# Designing an antibody Fv against a Sphingomonadales helix-turn-helix protein

The target is a helix-turn-helix domain-containing protein from Sphingomonadales.

Target sequence: MPPRSGHPLHEANLPEPISMRINDACRFTGISRSTLYLLIASGDIEIIKLGASTLVVTESLRRFVNEKRRRAS

Starting Fv, numbered sequentially along each chain: VH: EVQLQQSGVELVRAGSSVKMSCKASGYTFTDYLMNWVKQRPGQGLEWIGYNNPRRGFIAYNEKFKGKTTLTVDKSSSTAYMQLRSLTSEDSAVYFCARSGTAERGLGMDYWGQGTTLTVSS VL: DIQMTQIPSSLSASLGDRVSISCRASQDLYSIVNWYQQKPDGTIKLLIYFASKLHSGVPSRFSGSGSGTDYSLTISNLEQEDIATYFCQQVFLHPWTFGGGTKLEIK

Computed backbone of the complex, before any changes:
């Protein structure tokens, strides 16, 4: 039985978002806002433009972090 | 030491195409963007685009998208730029330049010596 | 496209002077601005990244500042080797754009 945190049950059961806003991506990865913009600009992090909104593709964030982990070893 | 060695001077006729190269050495080619930058005589710098060799991703300045093709050969650590349908407006010095990491602002920290292209009628 | 307005387009100064070059963007850049030096022989090098951070090997008499839409490069204690054209660059949004350049001469 996994240990329960102090968080409500509904938070623990929420599915991972397919995409997220820039601020959420910063919280999700720990990457600064400026660096995240640059990773988007370099094509290392994928986005979706929806009008004026920018959504970051969650899978690309995971791929980038995983690649950094492997190279750091 | 990081080095970017560009191909030599090009003198070509209007209407033709040219392909110039940028050979990278002294670093892991796939870890950095490779940019191309145009500078007409006595003028400023104009960004053409880059290859991201790790991702196979290419970004173009829309102004150049119909004019240029940017490619890389990862096995030889070489970037290429082809310019087509040449006119006198394409006469310029063309630089390749490596962008540093995102933590370093993607600053173009190493530049090739430039390739001078002169387009004649 | 993000416009980068760089002023002055040229300036003339004396050895030992302090000069500043302004770069204004058409929108907020979040300090994602780089500065470059192009020597008279055409060679180009990076001076400043992230608006204010000094690139490795660049003399400390170069400094960058600014935020939002307004950025500047300051060169204190000018030396003969500082004769060059200086460019700001934004890398926040494609297409990446440079300022028009500032040609610095030493009188």
């Amino acid at each position: 039985m996994p240990p329960r945190s102090g968080h409500p049950l509904h938070e623990a059961n929420l599915p991972e978002p397919i995409s997220m806003r820039i601020n959420d991506a910063c919280r999700f990865t720990g990457i600064s806002r400026s660096t995240l913009y640059l990773l988007i600009a370099s094509g290392d992090i994928e986005i979706i433009k929806l009008g004026a909104s920018t959504l970051v593709v969650t899978e690309s964030l995971r791929r980038f972090v995983n690649e950094k982990r492997r190279r750091a070893s | 030491e990081v080095q970017l060695q560009q191909s030599g001077v090009e003198l070509v006729r209007a209407g033709s195409s040219v392909k110039m190269s940028c050979k990278a050495s002294g670093y892991t080619f796939t870890d950095y963007l490779m940019n191309w930058v145009k500078q007409r005589p006595g003028q400023g710098l104009e960004w053409i685009g880059y290859n991201n060799p790790r991702r196979g991703f290419i970004a173009y300045n829309e102004k150049f998208k119909g004019k240029t093709t940017l490619t890389v050969d990862k096995s030889s650590s070489t970037a290429y730029m082809q310019l087509r349908s040449l006119t006198s407006e394409d006469s310029a010095v063309y630089f390749c330049a490596r962008s540093g990491t995102a933590e370093r602002g993607l600053g173009m920290d190493y530049w090739g010596q430039g390739t001078t292209l002169t387009v004649s009628s | 496209d993000i416009q980068m307005t760089q002023i002055p387009s040229s300036l003339s100064a004396s050895l030992g002077d302090r000069v500043s070059i302004s770069c204004r963007a058409s929108q907020d850049l979040y300090s994602i601005v780089n500065w470059y030096q192009q020597k008279p022989d055409g060679t180009i090098k990076l001076l400043i990244y992230f608006a204010s951070k000094l690139h490795s090997g660049v003399p400390s008499r170069f400094s960058g500042s600014g935020s939002g839409t307004d950025y500047s490069l300051t060169i204190s204690n000018l030396e003969q080797e500082d004769i060059a054209t200086y460019f700001c660059q934004q890398v926040f949004l494609h297409p990446w754009t440079f300022g028009g350049g500032t040609k610095l001469e030493i009188k």

Every structure and binding effect described here is a computational prediction, not a measurement.

## Heavy CDR-H3 and CDR-H2

With heavy L33F+A102P+L106D, the predicted complex is far looser than with the starting design. In that design, heavy Leu33 rests on target Ser42, heavy Ala102 on target Leu38 and Leu39, and heavy Leu106 on target Leu38 and Ser42. The variant cannot be placed reliably, so its contacts are unknown. Burying an aspartate against a leucine is plausibly costly, but the proline or the bulkier phenylalanine could also be responsible.

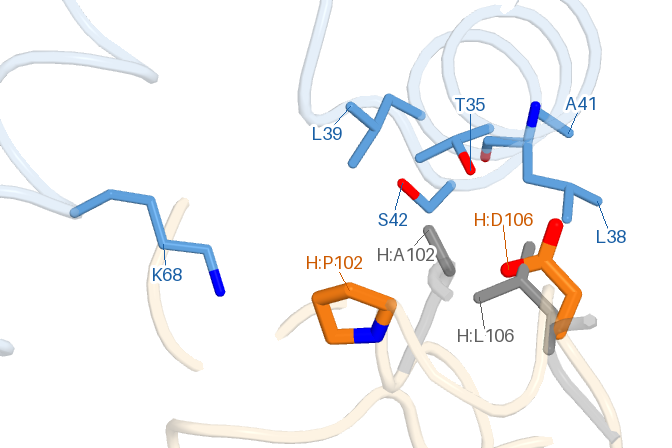
Heavy A102P and L106D are laid onto the earlier pose near target Leu38, Leu39 and Ser42, with old side chains gray, new ones orange and target residues blue. These views use one predicted model apiece and draw its polar contacts as dashes; some don't hold up in repeat predictions, and the text doesn't count them.

The affinity of heavy R55N+G105A+L106T is estimated to be far below that of the working design, still the starting Fv. Heavy Arg55 forms salt bridges with target Asp44 and Glu67, which a short, neutral asparagine cannot reproduce. Threonine offers less nonpolar surface than heavy Leu106, while heavy Gly105 only grazes target Leu38. No dependable pose emerges, and the three effects cannot be separated.

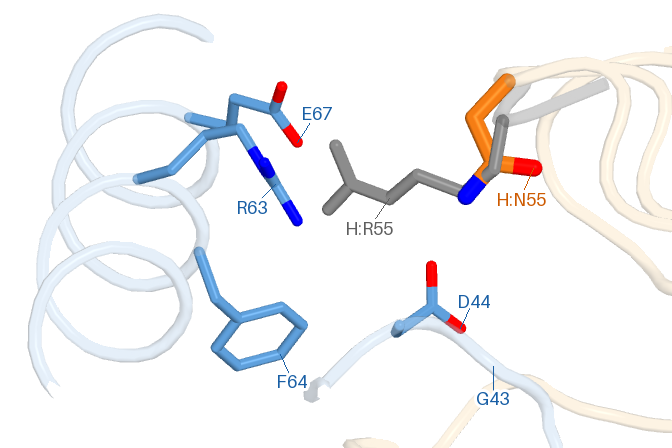
Heavy R55N is superimposed on the earlier pose beside target Asp44, Arg63 and Glu67.

The modelled grip of heavy R55K+G105V with light I32M loosens sharply. Lysine keeps the charge of heavy Arg55 but lacks its broad guanidinium group, and valine restricts a backbone that glycine leaves free. Light Ile32, which lies against target Ser34 and Leu38, gives way to a more flexible side chain. Any of these could matter, since the variant's placement is again uncertain.

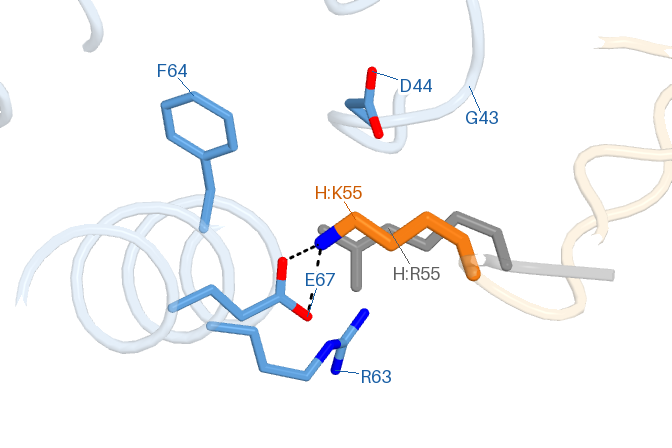
Heavy R55K is shown with target Asp44, Arg63 and Glu67.

## Light CDR-L1 and heavy CDR-H3 along the target helix

With light Y30W, the complex is predicted to hold as before. Tyrosine and tryptophan alike only brush target Ser34, so the larger ring finds no new surface to cover. Elsewhere, light Trp96 loses its packing against target Ala41, at no evident net cost. The swap is not kept.

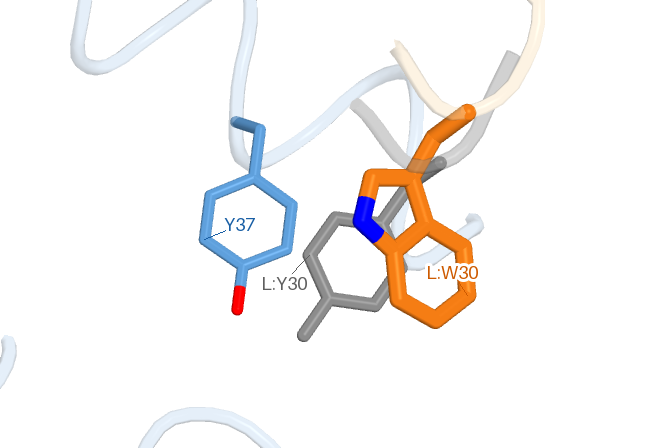
Light Y30W is shown near target Tyr37.

The computed effect of heavy G100S on binding is an improvement over the working design. Neither glycine nor serine makes a lasting contact with the target, so the contacts do not explain the gain. Serine may narrow the conformations available to CDR-H3, though that is conjecture. This variant becomes the working design.

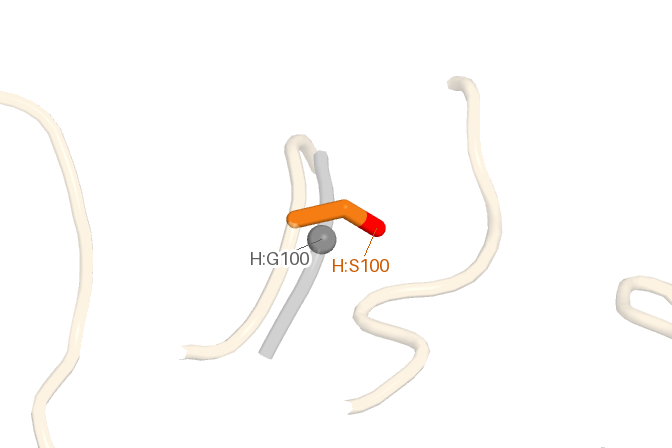
Heavy G100S is shown with no target residue close enough to draw.

The complex bearing heavy A102V with light Y30L+F92L is predicted to be tighter than that of the working design. Heavy Val102 meets target Leu38 and Leu39 as alanine does, but brings more hydrocarbon. Light Leu30 packs against target Arg33 and Tyr37, whereas tyrosine merely skims target Ser34, and light Leu92 retains the phenylalanine's contact with target Tyr37. Heavy Tyr50 also gains packing against target Ala41. A closer nonpolar fit along the helix is a reasonable reading, although no single swap can take the credit. All three are carried forward.

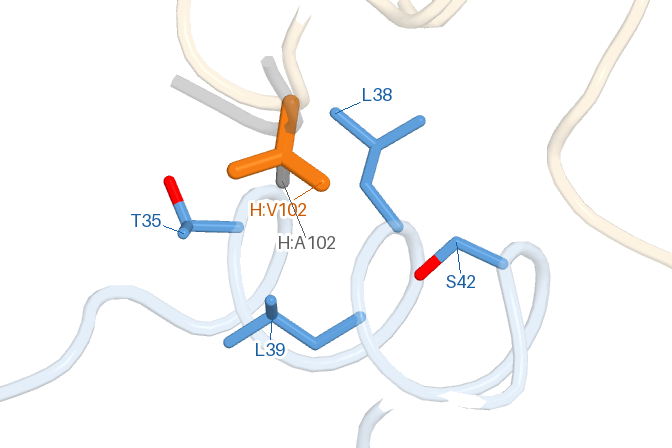
Heavy A102V is shown among target Thr35, Leu38, Leu39 and Ser42.

## Light CDR-L3 and heavy CDR-H2 around the helix end

Light L93M has an estimated affinity close to that of the working design. Leucine has no persistent partner here, and methionine just reaches target Lys49. So glancing a contact seems to add little, and the leucine stays.

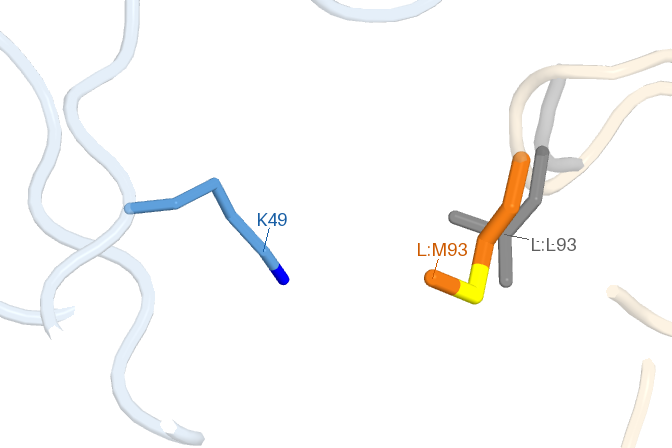
Light L93M is shown beside target Lys49.

For heavy G105E with light H94D+W96L, the predicted grip loosens greatly. In the working design, light His94 hydrogen-bonds to the backbone of target Ala41, and both it and light Trp96 press against that alanine. The variant has no trustworthy pose. It removes both rings and introduces acids near target Leu38 and the helix's C-terminal end, where exposed carbonyls would tend to disfavor negative charge.

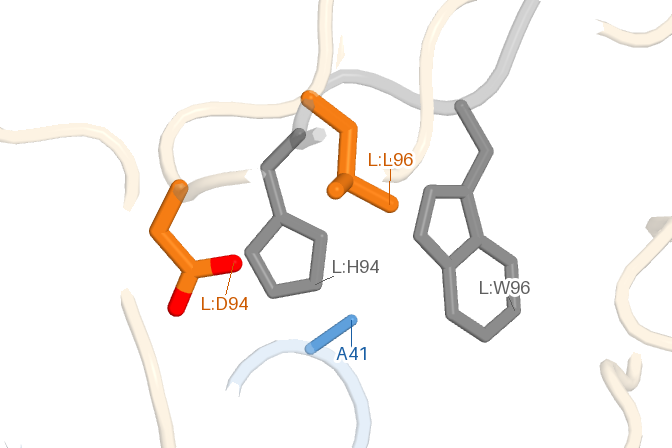
Light H94D and W96L are shown around target Ala41.

After light L92I, the modelled complex is about as stable as before. Both isomers lie against target Tyr37, which suggests that this contact tolerates a change in branching. The working design keeps leucine.

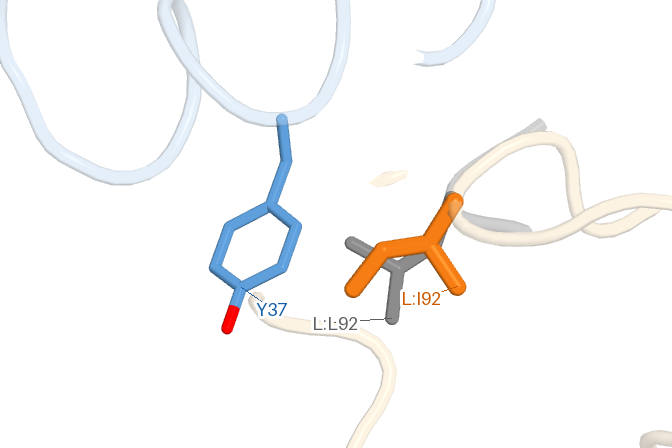
Light L92I is shown against target Tyr37.

The predicted effect of heavy N52S+R55Y with light W96Y is a large reduction in binding. Heavy Ser52 loses the asparagine's hydrogen bond to the backbone of target Ser42. Heavy Tyr55 still reaches target Asp44 and Glu67, but with hydrogen bonds in place of salt bridges. Light Tyr96 trades packing against target Ala41 for a bond to its backbone.

The neighbors adjust too: heavy Leu106 gains packing against target Ala41 as heavy Tyr50 loses it, and light Leu93 meets target Tyr37. The new contacts apparently cannot repay the lost ones, among which the charge pairing is a natural suspect.

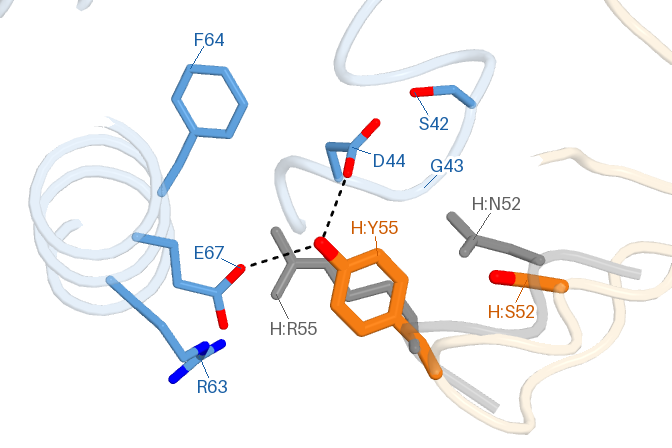
Heavy R55Y and N52S are shown with target Ser42, Asp44 and Glu67.

With light L92F, the computed complex is likely no different from that of the working design. The restored phenylalanine sits against target Tyr37 just as leucine does, and leucine is retained. This reversal suggests that the earlier three-swap gain comes mainly from heavy A102V, light Y30L or both.

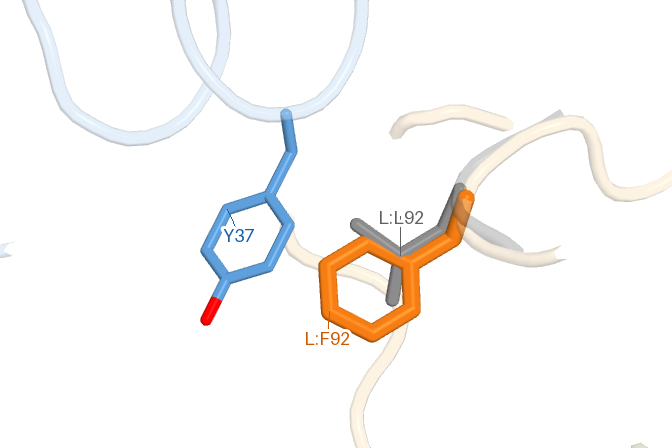
Light L92F is shown next to target Tyr37.

## The charged edge and the contacts at target Ala41 and Tyr37

The affinity of heavy R54Q is estimated to be near that of the working design. Heavy Arg54 forms a salt bridge with target Asp44 in the starting model, but by now its only notable feature is the like charge of target Arg71 nearby. Glutamine removes that potential repulsion while scarcely touching either residue, so the repulsion appears to cost little. Arginine stays.

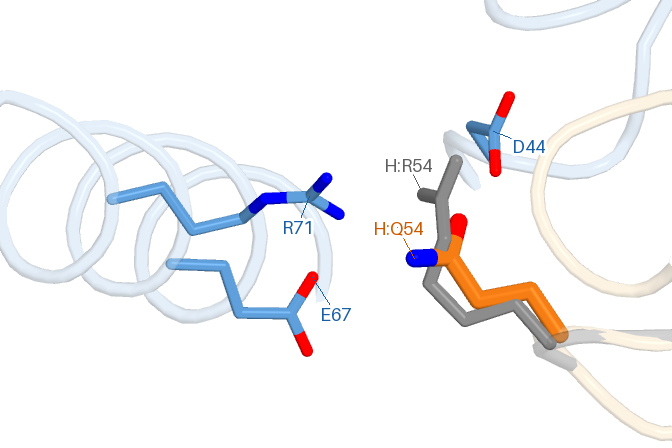
Heavy R54Q is shown with target Asp44, Glu67 and Arg71.

The modelled grip of heavy G56D with light S31N+W96F tightens. Heavy position 56 and light position 31 make no stable target contact before or after. Light Phe96 keeps the tryptophan's packing against target Ala41, and heavy Leu106 now reaches that alanine as well. The smaller ring may let the two chains close around the methyl group, but indirect effects of the other swaps cannot be excluded. All three enter the working design.

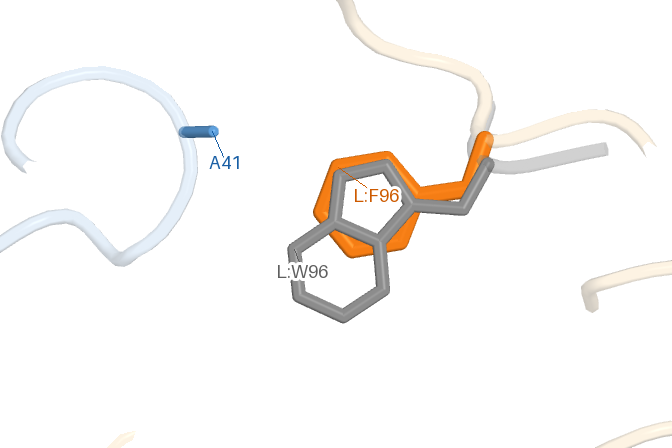
Light W96F is shown beside target Ala41.

Owing to heavy N52T+L106Q with light L93M, the complex is expected to weaken severely. Its pose is unresolved, leaving only the old contacts to interpret. Heavy Asn52 bonds to the backbone of target Ser42, heavy Leu106 covers target Leu38, Ala41 and Ser42, and light Leu93 now leans on target Tyr37. Since light L93M alone is neutral in an earlier background, suspicion falls on the heavy swaps, which shorten a hydrogen-bonding side chain and put an amide into a largely nonpolar site.

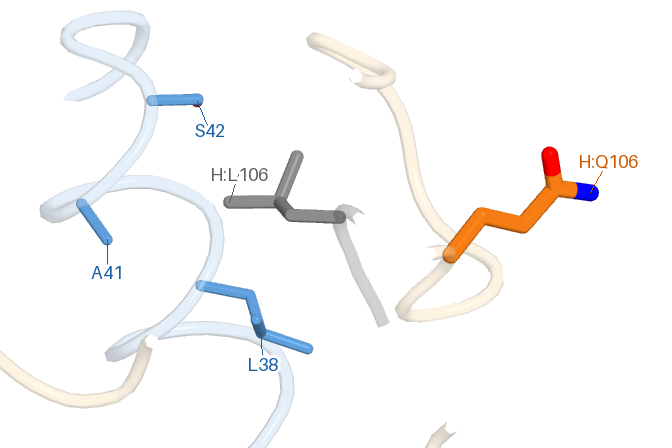
Heavy L106Q is laid onto the earlier pose near target Leu38, Ala41 and Ser42.

Judged against the working design, the predicted effect of heavy R54K is neutral. Lysine leaves a positive charge near target Arg71, as arginine does. Heavy Asn52 gains a hydrogen bond to target Asp44 without a discernible benefit, and the swap is not adopted.

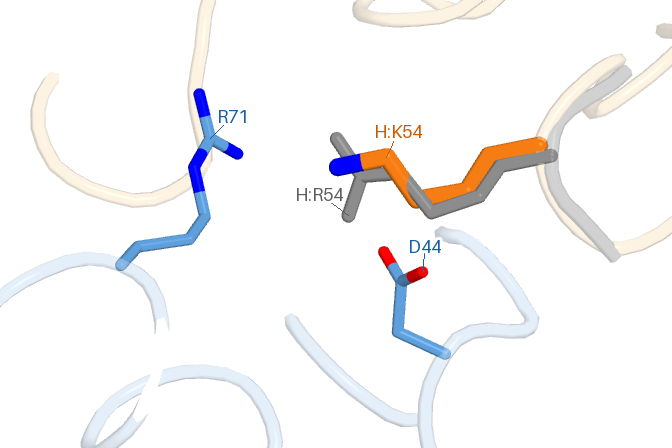
Heavy R54K is shown with target Asp44 and Arg71.

The complex bearing heavy R54W is predicted to be about as tight as that of the working design. Tryptophan removes the charge beside target Arg71 but makes only marginal contact with target Asp44 and Glu67. With basic, amide and aromatic side chains faring alike, this position looks peripheral. Arginine is again retained.

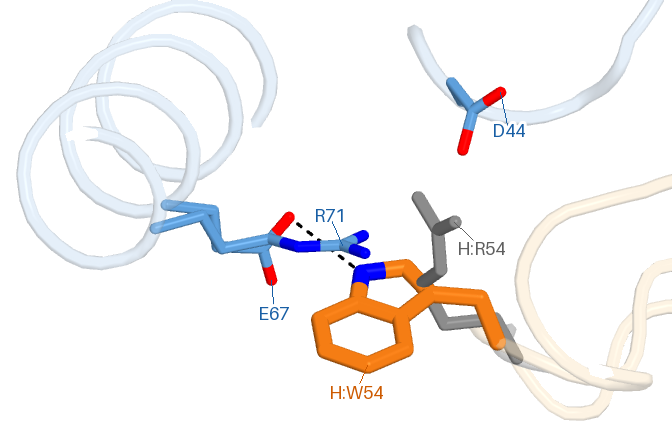
Heavy R54W is shown near target Asp44, Glu67 and Arg71.

The affinity of light L30Y+L92Y+H94Q is estimated to be far lower than that of the working design. Light Tyr30 loses the leucine's contact with target Tyr37, while light Tyr92 maintains its own. Light Gln94 preserves the hydrogen bond to the backbone of target Ala41 but lacks the histidine's packing there. Lost packing at light positions 30 and 94 is a plausible cause, though a penalty from the new hydroxyl at light position 92 remains possible. None of these swaps is kept.

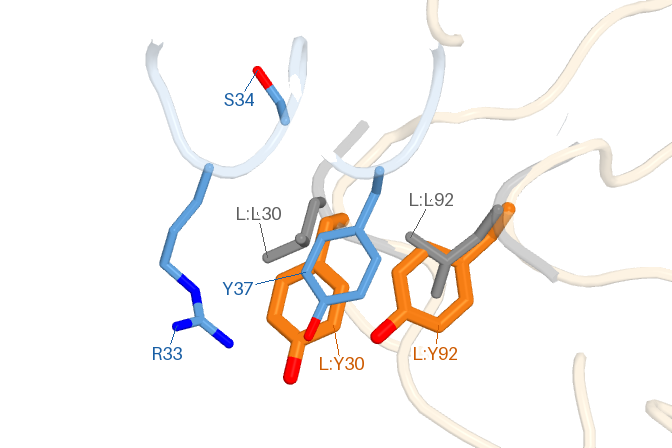
Light L30Y and L92Y are shown with target Arg33, Ser34 and Tyr37.

## The whole interface

The best design carries heavy G56D+G100S+A102V and light Y30L+S31N+F92L+W96F. It is predicted to bind far better than the starting Fv, and its interface is modelled with confidence.

Final sequence: VH: EVQLQQSGVELVRAGSSVKMSCKASGYTFTDYLMNWVKQRPGQGLEWIGYNNPRRDFIAYNEKFKGKTTLTVDKSSSTAYMQLRSLTSEDSAVYFCARSSTVERGLGMDYWGQGTTLTVSS VL: DIQMTQIPSSLSASLGDRVSISCRASQDLLNIVNWYQQKPDGTIKLLIYFASKLHSGVPSRFSGSGSGTDYSLTISNLEQEDIATYFCQQVLLHPFTFGGGTKLEIK

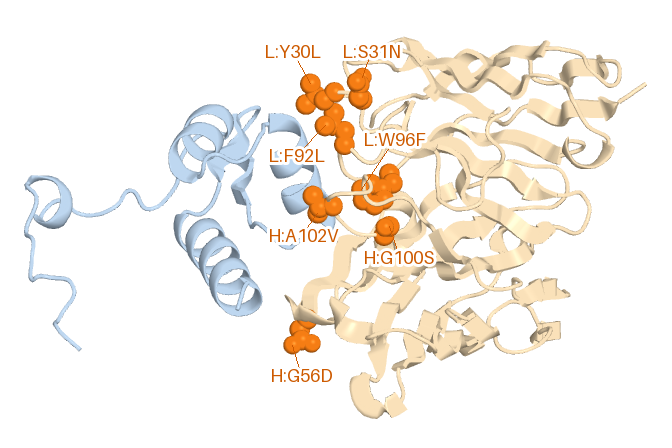
The whole final complex is shown with the target pale blue, the binder pale orange and side chains that differ from the start as orange spheres.

The predictions favor a nonpolar cover over the target helix from Ser34 to Ser42. Heavy Val102 and Leu106, with light Ile32 and Phe50, surround target Leu38, while light Leu30, Leu92 and Leu93 meet target Tyr37. Leucine at light position 30 packs where the aromatics tried do not, whereas light position 92 accepts leucine, isoleucine or phenylalanine. The rings of light His94 and Phe96 lie against target Ala41, and serine is preferred to glycine at heavy position 100 despite having no steady target contact.

Around the helix end, the models favor hydrogen bonds to the target backbone from heavy Tyr50, heavy Asn52 and light His94, supported by packing from heavy Leu33 and Phe57. Beyond it, heavy Arg55 pairs with target Asp44 and Glu67, and heavy Asp31 with target Arg71. Heavy position 54 tolerates varied chemistry.

The predictions argue against polar or charged replacements for heavy Leu106, and against giving up heavy Asn52, Arg55 or Gly105, or light His94. Each of those warnings rests on variants with several swaps, so they mark positions to treat cautiously without fixing the cost of any one change.